User: How does this nanobody sit on its target, glutaredoxin?

Target: MSQVVVYSSDWCPYCMRAKALLEKKGVAFEEIKVDGKPQVRAEMAQKAGRTSVPQIWIGTRHIGGCDDLFALERAGKLDALLSA

Starting design: EVQLVESGGGLVQPGRSLTLSCAASGFTFSTSYLGWYRQAPGKQRELVAAIFEDLSNAADSVKGRFTISRDNAKNSIYLQMNSLRPEDTALYYCAKLKPPRYYSGDPADALYWGQGTQVTVSS

A model of the two together, with the target as the first chain:
């Protein structure tokens, strides 16, 4: 059972979309909001190698952003990652 | 010409509900990023709820009490405000936001907004 972490911004529709997919799958996730928190945004950028939101981890695996999450879902690979 | 016309404001007692409406024209409604801002006296304007397609969110201060919705057939968005408190007193604006950027988490910016509708919550 892998921990899911999502860095997000309240007013980013792509963050809303990524979270909606995880919620549809019944997955609990930790949400780390970057709004008004430049240190948190910088920490995310260092860990992800990217400055955009959302950024998603499943366990130690950096998945990427919304498009990356949906690419895994379209390829039929996301469920296995979430349950590992 | 972009037009956003708010209605539904008024004076209500704490704990009551109001529904705000915003009729929009002059742009492609169904693919637009839209929201409700409010501005209390002496405060900066703040975004309280926003909707893009079927995706929506509300500010933490109003989450669970305010719900944004849209009706593409009527080119309208709505703000259902429940359990109103005196601190919700403000001028409420309907707004068209910048289109969401694929890779961005930038703060939401309004491109256009209407004249506003006053909500006053007082005993």
């Amino acid at each position: 059972m892998s921990q899911v972490v999502v860095y997000s911004s309240d007013w980013c529709p792509y963050c809303m979309r990524a979270k909606a997919l995880l919620e549809k799958k019944g997955v609990a996730f930790e949400e780390i909001k970057v709004d008004g928190k430049p240190q948190v945004r910088a920490e995310m950028a260092q860990k992800a190698g990217r400055t955009s939101v959302p950024q998603i981890w499943i366990g130690t695996r950096h998945i990427g952003g919304c498009d990356d999450l949906f690419a895994l879902e379209r390829a039929g690979k996301l469920d296995a990652l979430l349950s590992a | 010409e972009v037009q956003l016309v708010e209605s539904g404001g008024g004076l209500v007692q704490p704990g009551r509900s109001l529904t705000l409406s915003c009729a929009a024209s002059g742009f492609t409604f169904s693919t637009s990023y839209l929201g409700w801002y409010r501005q209390a006296p002496g405060k900066q304007r703040e975004l309280v709820a926003a909707i893009f397609e079927d995706l929506s969110n509300a500010a933490d201060s109003v989450k669970g009490r305010f719900t944004i919705s849209r009706d593409n057939a009527k080119n309208s968005i709505y703000l259902q405000m429940n359990s109103l408190r005196p601190e919700d007193t403000a001028l409420y604006y309907c707004a068209k936001l910048k289109p969401p950027r694929y890779y961005s988490g930038d703060p939401a910016d309004a491109l256009y907004w209407g004249q506003g509708t006053q909500v006053t919550v007082s005993s």

Model: The structures here are modeled, so every effect on binding is a prediction rather than a measurement. Numbering runs sequentially along each chain.

Binder Leu47, Ala50, Asn57, Ala59 and Ala108 surround target Trp11, while binder Tyr33, Phe52 and Pro100 meet target Pro13. In CDR2, Leu55 rests against a target helix and Glu53 forms a salt bridge with target Arg17. In CDR3, Tyr102 reaches target Tyr14 and Asp67. Each round mutates the binder and is compared with the parent, the best design so far.

User: What happens with Asn57 to Arg, Ala59 to Phe, Arg101 to Ile and Ser104 to Ala?

Model: Asn57 hydrogen-bonds to the target's Asp10 backbone and touches its Trp11 and Met16. Ala59 also meets Trp11, while the other two only graze the target. Predicted binding is far weaker, and no reliable pose emerges. Larger side chains may crowd Trp11, though no single mutation can be blamed.

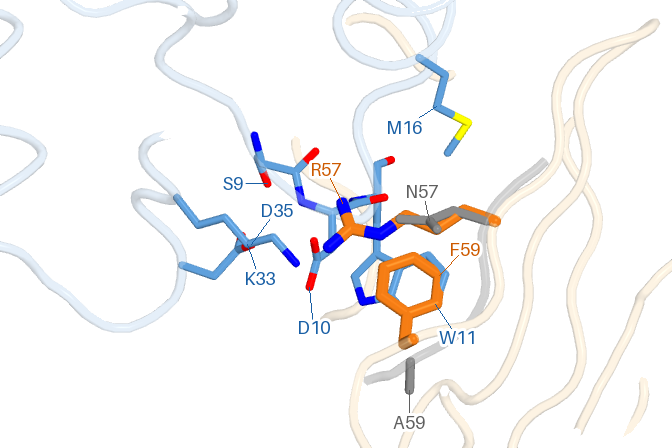
Asn57 to Arg and Ala59 to Phe near target Asp10 and Trp11, with old side chains gray, new ones orange and target residues blue. In every panel, a dashed line is a polar contact in that particular model; the text goes by what most predictions agree on, which may be fewer bonds.

User: And Pro100 to Ser, Arg101 to Glu and Tyr102 to Gly?

Model: Pro100 lies against target Pro13, Arg101 brushes target Tyr14, and Tyr102 contacts Tyr14 and hydrogen-bonds to target Asp67. Predicted affinity rises, making this the parent. The binder shifts: Glu101 packs against Tyr14 and hydrogen-bonds to target Ser52, while Ser100 and Gly102 make only light contact. Binder Phe52, Leu55 and Pro99 gain target Arg17, Ala20 and Pro13, respectively. A more flexible loop may permit this seating.

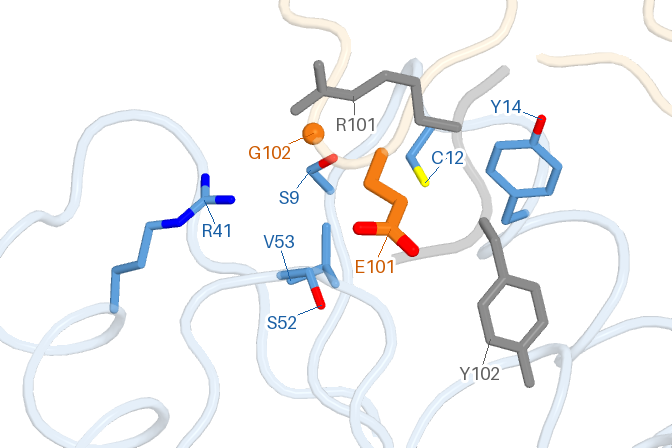
Tyr102 to Gly and Arg101 to Glu, with target Tyr14, Arg41 and Ser52.

User: What about Ala50 to Trp, Leu55 to Tyr, Ser100 to Phe and Glu101 to Val?

Model: On the target, Ala50 touches Trp11, Leu55 touches Met16, Arg17 and Ala20, Ser100 skims Cys12 through Tyr14, and Glu101 holds Tyr14 and Ser52. The calculation strongly disfavors the set and gives no dependable pose. Three added aromatic side chains may be too bulky.

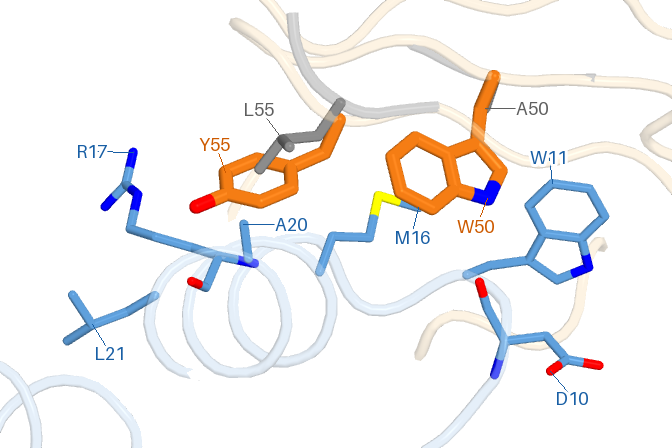
Ala50 to Trp and Leu55 to Tyr, with target Trp11, Met16 and Arg17.

User: How do Ala59 to Tyr, Pro99 to Tyr, Glu101 to Val and Gly102 to Asp fare?

Model: Ala59 and Gly102 make glancing contacts, Pro99 meets target Pro13, and Glu101 bonds to target Ser52. Predicted affinity falls sharply. The tyrosines reach target Trp11 and Pro13, but Val101 makes no lasting contact, and binder Asp60 approaches target Asp10. The lost hydrogen bond and the charge repulsion could both contribute.

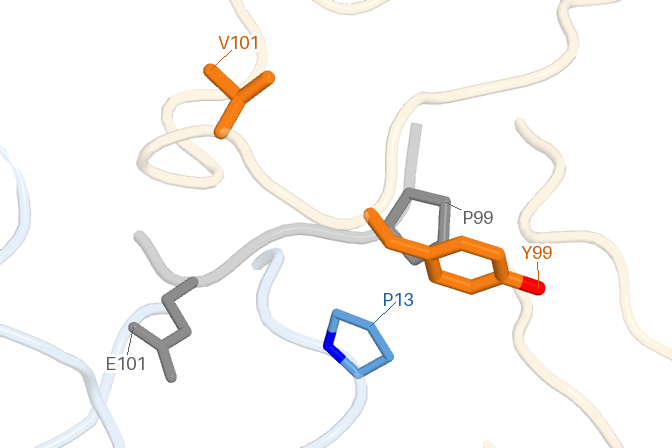
Glu101 to Val and Pro99 to Tyr, with target Pro13.

User: What does Tyr103 to Trp do alone?

Model: Tyr103 rests against target Trp11. With tryptophan, predicted binding is weaker. The new ring finds no stable contact, and binder Glu101 loses its packing against target Tyr14, suggesting that this loop accommodates the larger ring poorly.

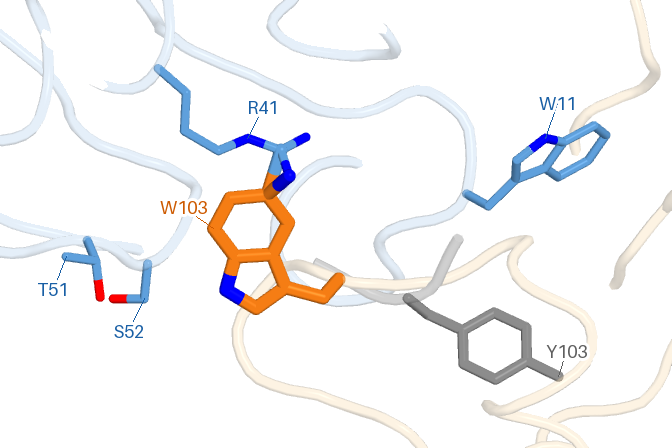
Tyr103 to Trp, with target Trp11, Arg41, Thr51 and Ser52.

User: And Asn57 to Phe, Glu101 to Arg and Gly102 to Asp?

Model: Asn57 bonds to the target's Asp10 backbone and Glu101 to its Ser52, while Gly102 grazes its Arg41. This combination is disfavored by the calculation. Phe57 spreads across target Trp11, Cys12, Pro13 and Met16, Arg101 keeps the packing at its position, and Asp102 forms a salt bridge with Arg41. The gains may not repay the lost hydrogen bonds.

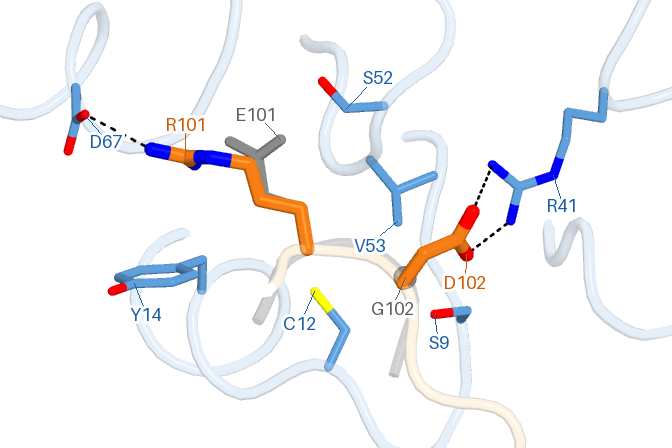
Glu101 to Arg and Gly102 to Asp, with target Tyr14, Arg41 and Ser52.

User: What about just Gly102 to Tyr?

Model: Gly102 lightly touches target Ser9, Cys12, Arg41 and Val53. Predicted binding is about the same, so the parent stays. Tyr102 packs against Arg41 and binder Glu101 gains hydrogen bonds, but binder Phe52, Leu55 and Pro99 lose the helix contacts they had gained. These changes plausibly cancel.

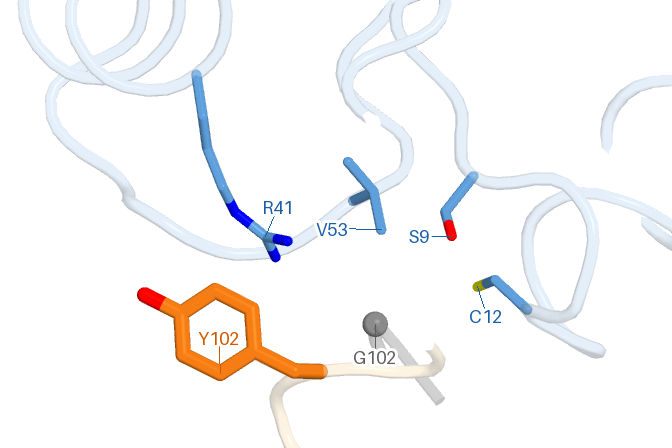
Gly102 to Tyr, with target Ser9, Cys12, Arg41 and Val53.

User: What follows from Tyr33 to Pro, Phe52 to Leu and Gly102 to Ala?

Model: Tyr33 hydrogen-bonds to the target's Trp11 backbone and, like Phe52, covers its Pro13. Gly102 has only faint contacts. Predicted binding is much weaker, with no trustworthy pose. Losing both rings and the tyrosine hydroxyl is a likely cause, and proline could also distort the binder's backbone.

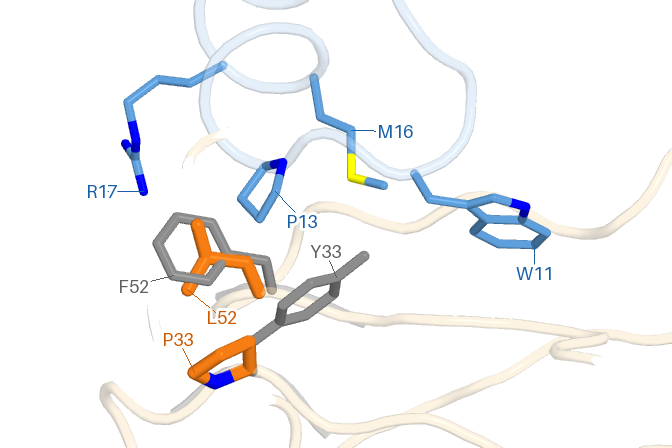
Phe52 to Leu and Tyr33 to Pro, with target Trp11, Pro13 and Arg17.

User: How about Ser100 to Pro, Glu101 to Arg, Gly102 to Tyr and Ala110 to Val?

Model: Ser100 and Gly102 skim the target, Glu101 holds its Tyr14 and Ser52, and Ala110 has no regular contact. Predicted affinity falls steeply. Yet Arg101 hydrogen-bonds to target Tyr14, Arg41 and Val53 and forms a salt bridge with target Asp67. Binder Phe52, Leu55 and Pro99 lose helix contacts, but that also happens with Tyr102 alone, so the contacts do not explain the drop.

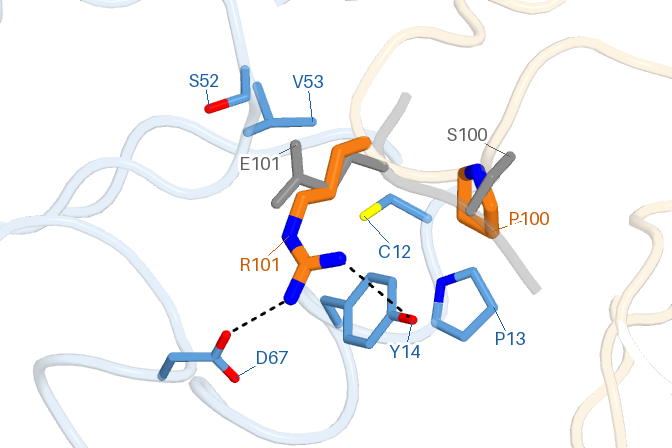
Glu101 to Arg and Ser100 to Pro, with target Pro13, Tyr14 and Asp67.

User: And Ala50 to Ile?

Model: The methyl group of Ala50 sits against target Trp11. This single mutation is strongly disfavored by the calculation, leaving the pose uncertain. The space beside Trp11 probably cannot hold a larger, branched side chain, which also fits the round containing Trp50.

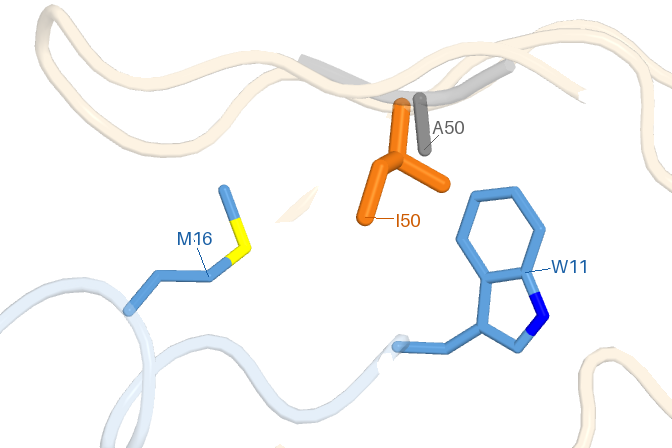
Ala50 to Ile, with target Trp11 and Met16.

User: What does Ser100 to Pro do by itself?

Model: Ser100 grazes target Cys12, Pro13 and Tyr14. Predicted binding is weaker. Pro100 packs against Pro13 and Tyr14, but binder Phe52, Leu55 and Pro99 lose target Arg17, Ala20 and Pro13. Proline's rigid backbone may hold the loop in a less suitable shape.

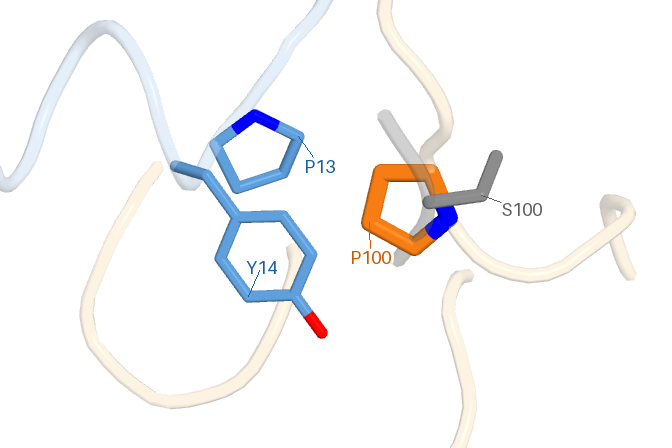
Ser100 to Pro, with target Pro13 and Tyr14.

User: What about Pro99 to Leu, Gly102 to Tyr, Tyr103 to Trp and Ser104 to Asp?

Model: Pro99 meets target Pro13 and Tyr103 meets target Trp11, while Gly102 and Ser104 touch only lightly. The calculation favors this set, which becomes the parent. Leu99 keeps Pro13, Tyr102 reaches target Thr51 and Ser52, and Asp104 brushes target Ser9 and Asp35. Trp103 packs against target Trp11 and Cys12 and hydrogen-bonds to the Trp11 backbone, though binder Glu101 loses its bond to Ser52. Since Trp103 alone is disfavored, its new neighbors may help position it.

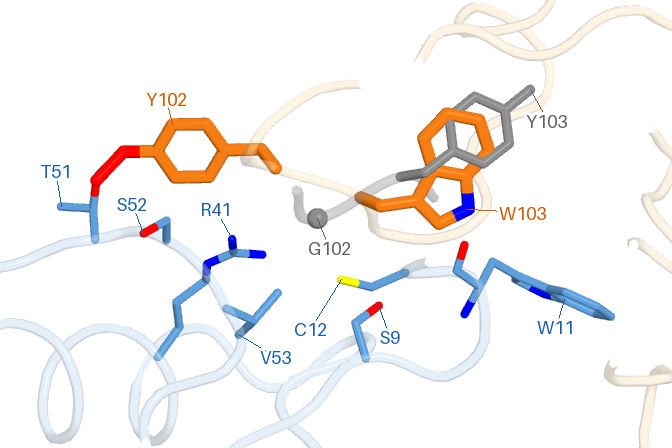
Tyr103 to Trp and Gly102 to Tyr, with target Trp11, Cys12, Thr51 and Ser52.

User: And Tyr33 to Arg, Ser100 to Glu and Trp103 to Phe?

Model: Tyr33 and Trp103 both bond to the target's Trp11 backbone, and Ser100 brushes its Tyr14. Predicted affinity falls a long way, and the model settles on no clear pose. Disrupted bonding is a plausible reason: phenylalanine's ring has no donor, and arginine is shaped very differently from tyrosine.

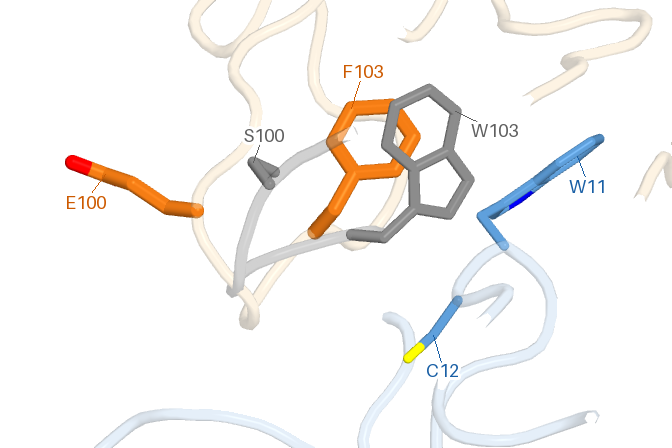
Trp103 to Phe and Ser100 to Glu, with target Trp11 and Cys12.

User: How does Asn57 to Phe fare alone?

Model: Asn57 bonds to the target's Asp10 backbone and touches its Trp11. Predicted binding is far weaker. Phe57 contacts target Trp11, Pro13 and Met16, but the hydrogen bond disappears, and binder Phe52 and Leu55 lose target Arg17 and Ala20. A compact polar group apparently suits this exposed backbone better than a hydrophobic ring.

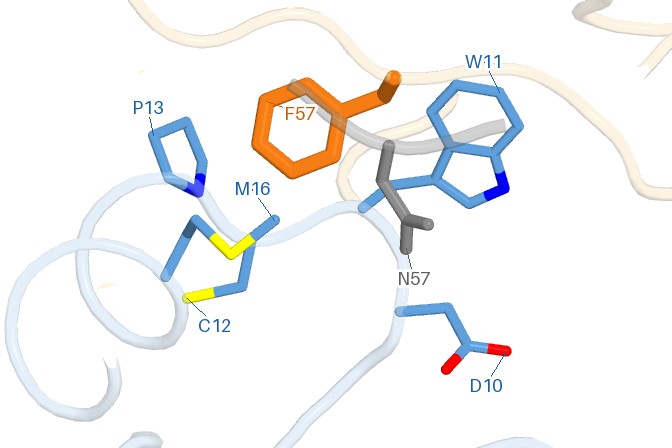
Asn57 to Phe, with target Asp10, Trp11, Pro13 and Met16.

User: And Trp103 to His?

Model: Trp103 lies against target Trp11 and Cys12, bonding to the Trp11 backbone. Predicted affinity is essentially unchanged, and the parent keeps tryptophan. His103 retains only the Trp11 packing, while binder Glu101 regains target Tyr14 and its bond to target Ser52, which may compensate.

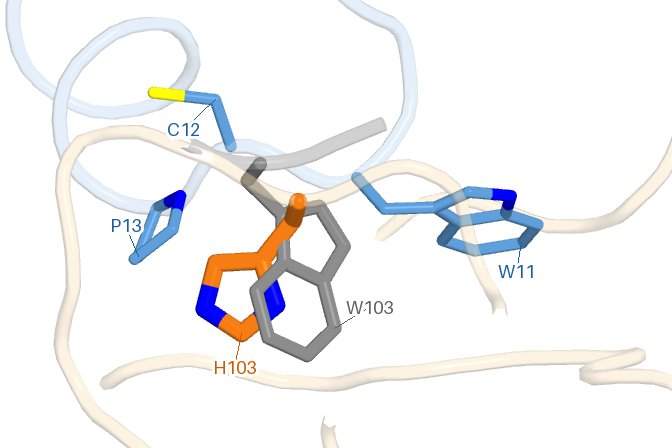
Trp103 to His, with target Trp11, Cys12 and Pro13.

User: What happens with Leu55 to Arg, Leu99 to Gly and Tyr102 to Asp?

Model: Leu55 covers target Met16, Arg17 and Ala20, Leu99 meets target Pro13, and Tyr102 meets target Thr51 and Ser52. The calculation heavily disfavors this variant. In a shifted pose, Arg55 and Asp102 form salt bridges with target Glu23 and Arg41, but Arg55 also nears the positive target Lys19, and Gly99 scarcely reaches Pro13. Repulsion and lost hydrophobic packing may outweigh the bridges.

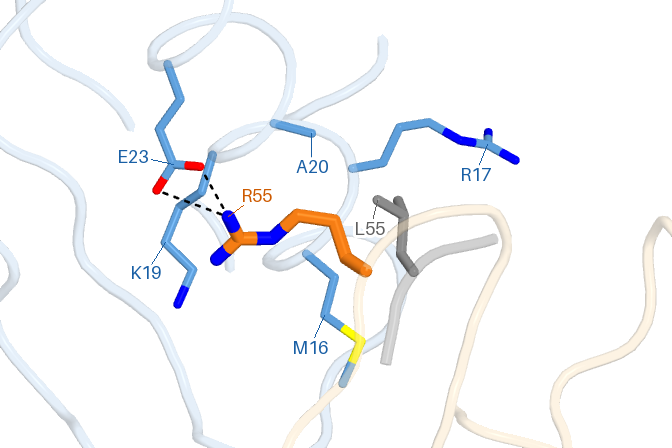
Leu55 to Arg, with target Met16, Lys19, Ala20 and Glu23.

User: What about Tyr33 to Ala?

Model: Tyr33 bonds to the target's Trp11 backbone and rests on its Pro13. Predicted binding is much weaker, without a reliable pose. Alanine lacks both ring and hydroxyl, and the two other rounds replacing Tyr33 are consistent with a need for them.

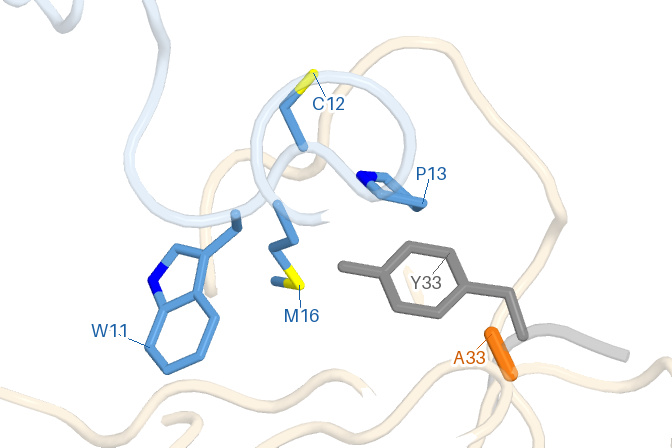
Tyr33 to Ala, with target Trp11 and Pro13.

User: And Pro107 to Gly?

Model: Pro107 has no consistent contact with the target. Predicted affinity rises, and this becomes the parent. Gly107 only grazes target Ser9, Trp11 and Asp35, but binder Asp104 gains hydrogen bonds to target Thr51 and the Ser52 backbone, while binder Leu55 loses target Ala20. Glycine probably acts indirectly, freeing the loop to place its neighbors.

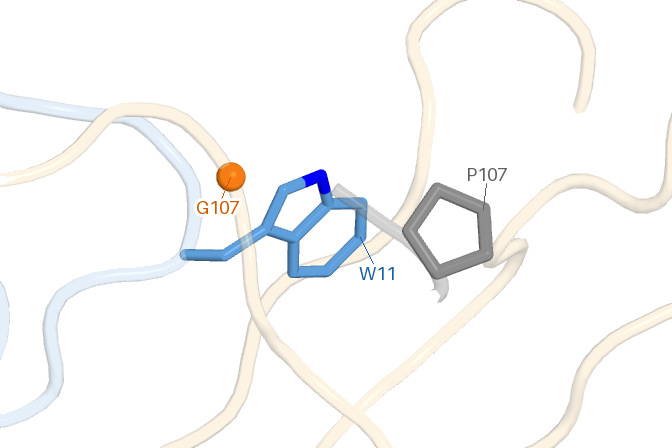
Pro107 to Gly, with target Trp11.

User: How about Phe52 to Ile, Ser56 to Tyr, Trp103 to Tyr and Gly107 to Ala?

Model: Phe52 meets target Pro13, and Ser56 and Gly107 touch lightly. In this parent, Trp103 spans target Trp11 through Tyr14 and Val53, with its backbone bonding to target Arg41 and Val53. Predicted binding is far weaker. Ile52 keeps Pro13, but Tyr103 retains only the packing from Trp11 through Pro13, and binder Ser100 and Asp104 lose hydrogen bonds. The CDR3 network seems to loosen, though the responsible mutation is not isolated.

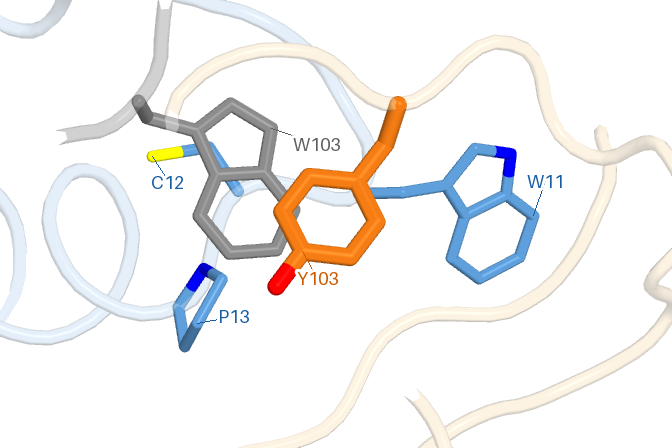
Trp103 to Tyr, with target Trp11, Cys12 and Pro13.

User: Which design ranks highest overall?

Model: The parent carrying Gly107 does, with far stronger predicted binding than the start and a confidently modeled interface. It differs from the start by Pro99 to Leu, Pro100 to Ser, Arg101 to Glu, Tyr103 to Trp, Ser104 to Asp and Pro107 to Gly.

Its sequence: EVQLVESGGGLVQPGRSLTLSCAASGFTFSTSYLGWYRQAPGKQRELVAAIFEDLSNAADSVKGRFTISRDNAKNSIYLQMNSLRPEDTALYYCAKLKLSEYWDGDGADALYWGQGTQVTVSS

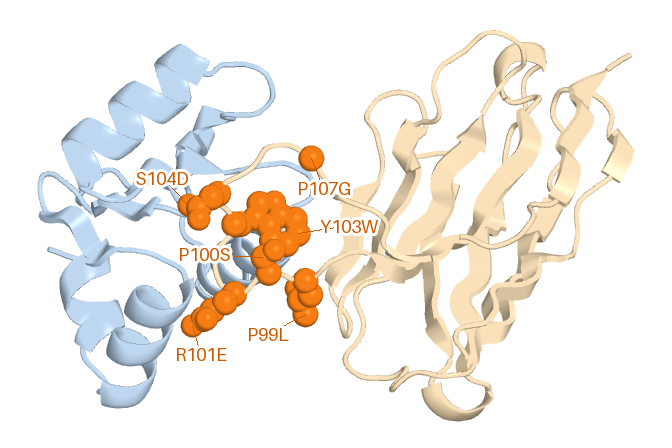
The whole final complex, with the target pale blue, the binder pale orange and side chains that differ from the start as orange spheres.

User: What does this target want from a binder?

Model: The predictions favor a close fit around target Trp11 and Pro13. On the binder, that means tyrosine at 33 for its ring and hydroxyl, a small alanine at 50, and asparagine at 57 to bond with the target backbone. Binder Phe52, Leu55 and Leu99 give the target helix hydrophobic cover, and Glu53 pairs with target Arg17, although none of these is tested alone.

In CDR3, they favor serine at 100 and glycine at 107 over proline. The best loop lays Trp103 across the site and brings Asp104 to target Thr51 and Ser52, and Asp106 to target Arg41. The preferred ring at 103 depends on the surrounding loop, with histidine matching tryptophan in one parent.

The predictions argue against bulk at 50, phenylalanine at 57 and replacing Tyr33. They also caution against trusting extra salt bridges or packing, since several variants gain these and still have weaker predicted binding.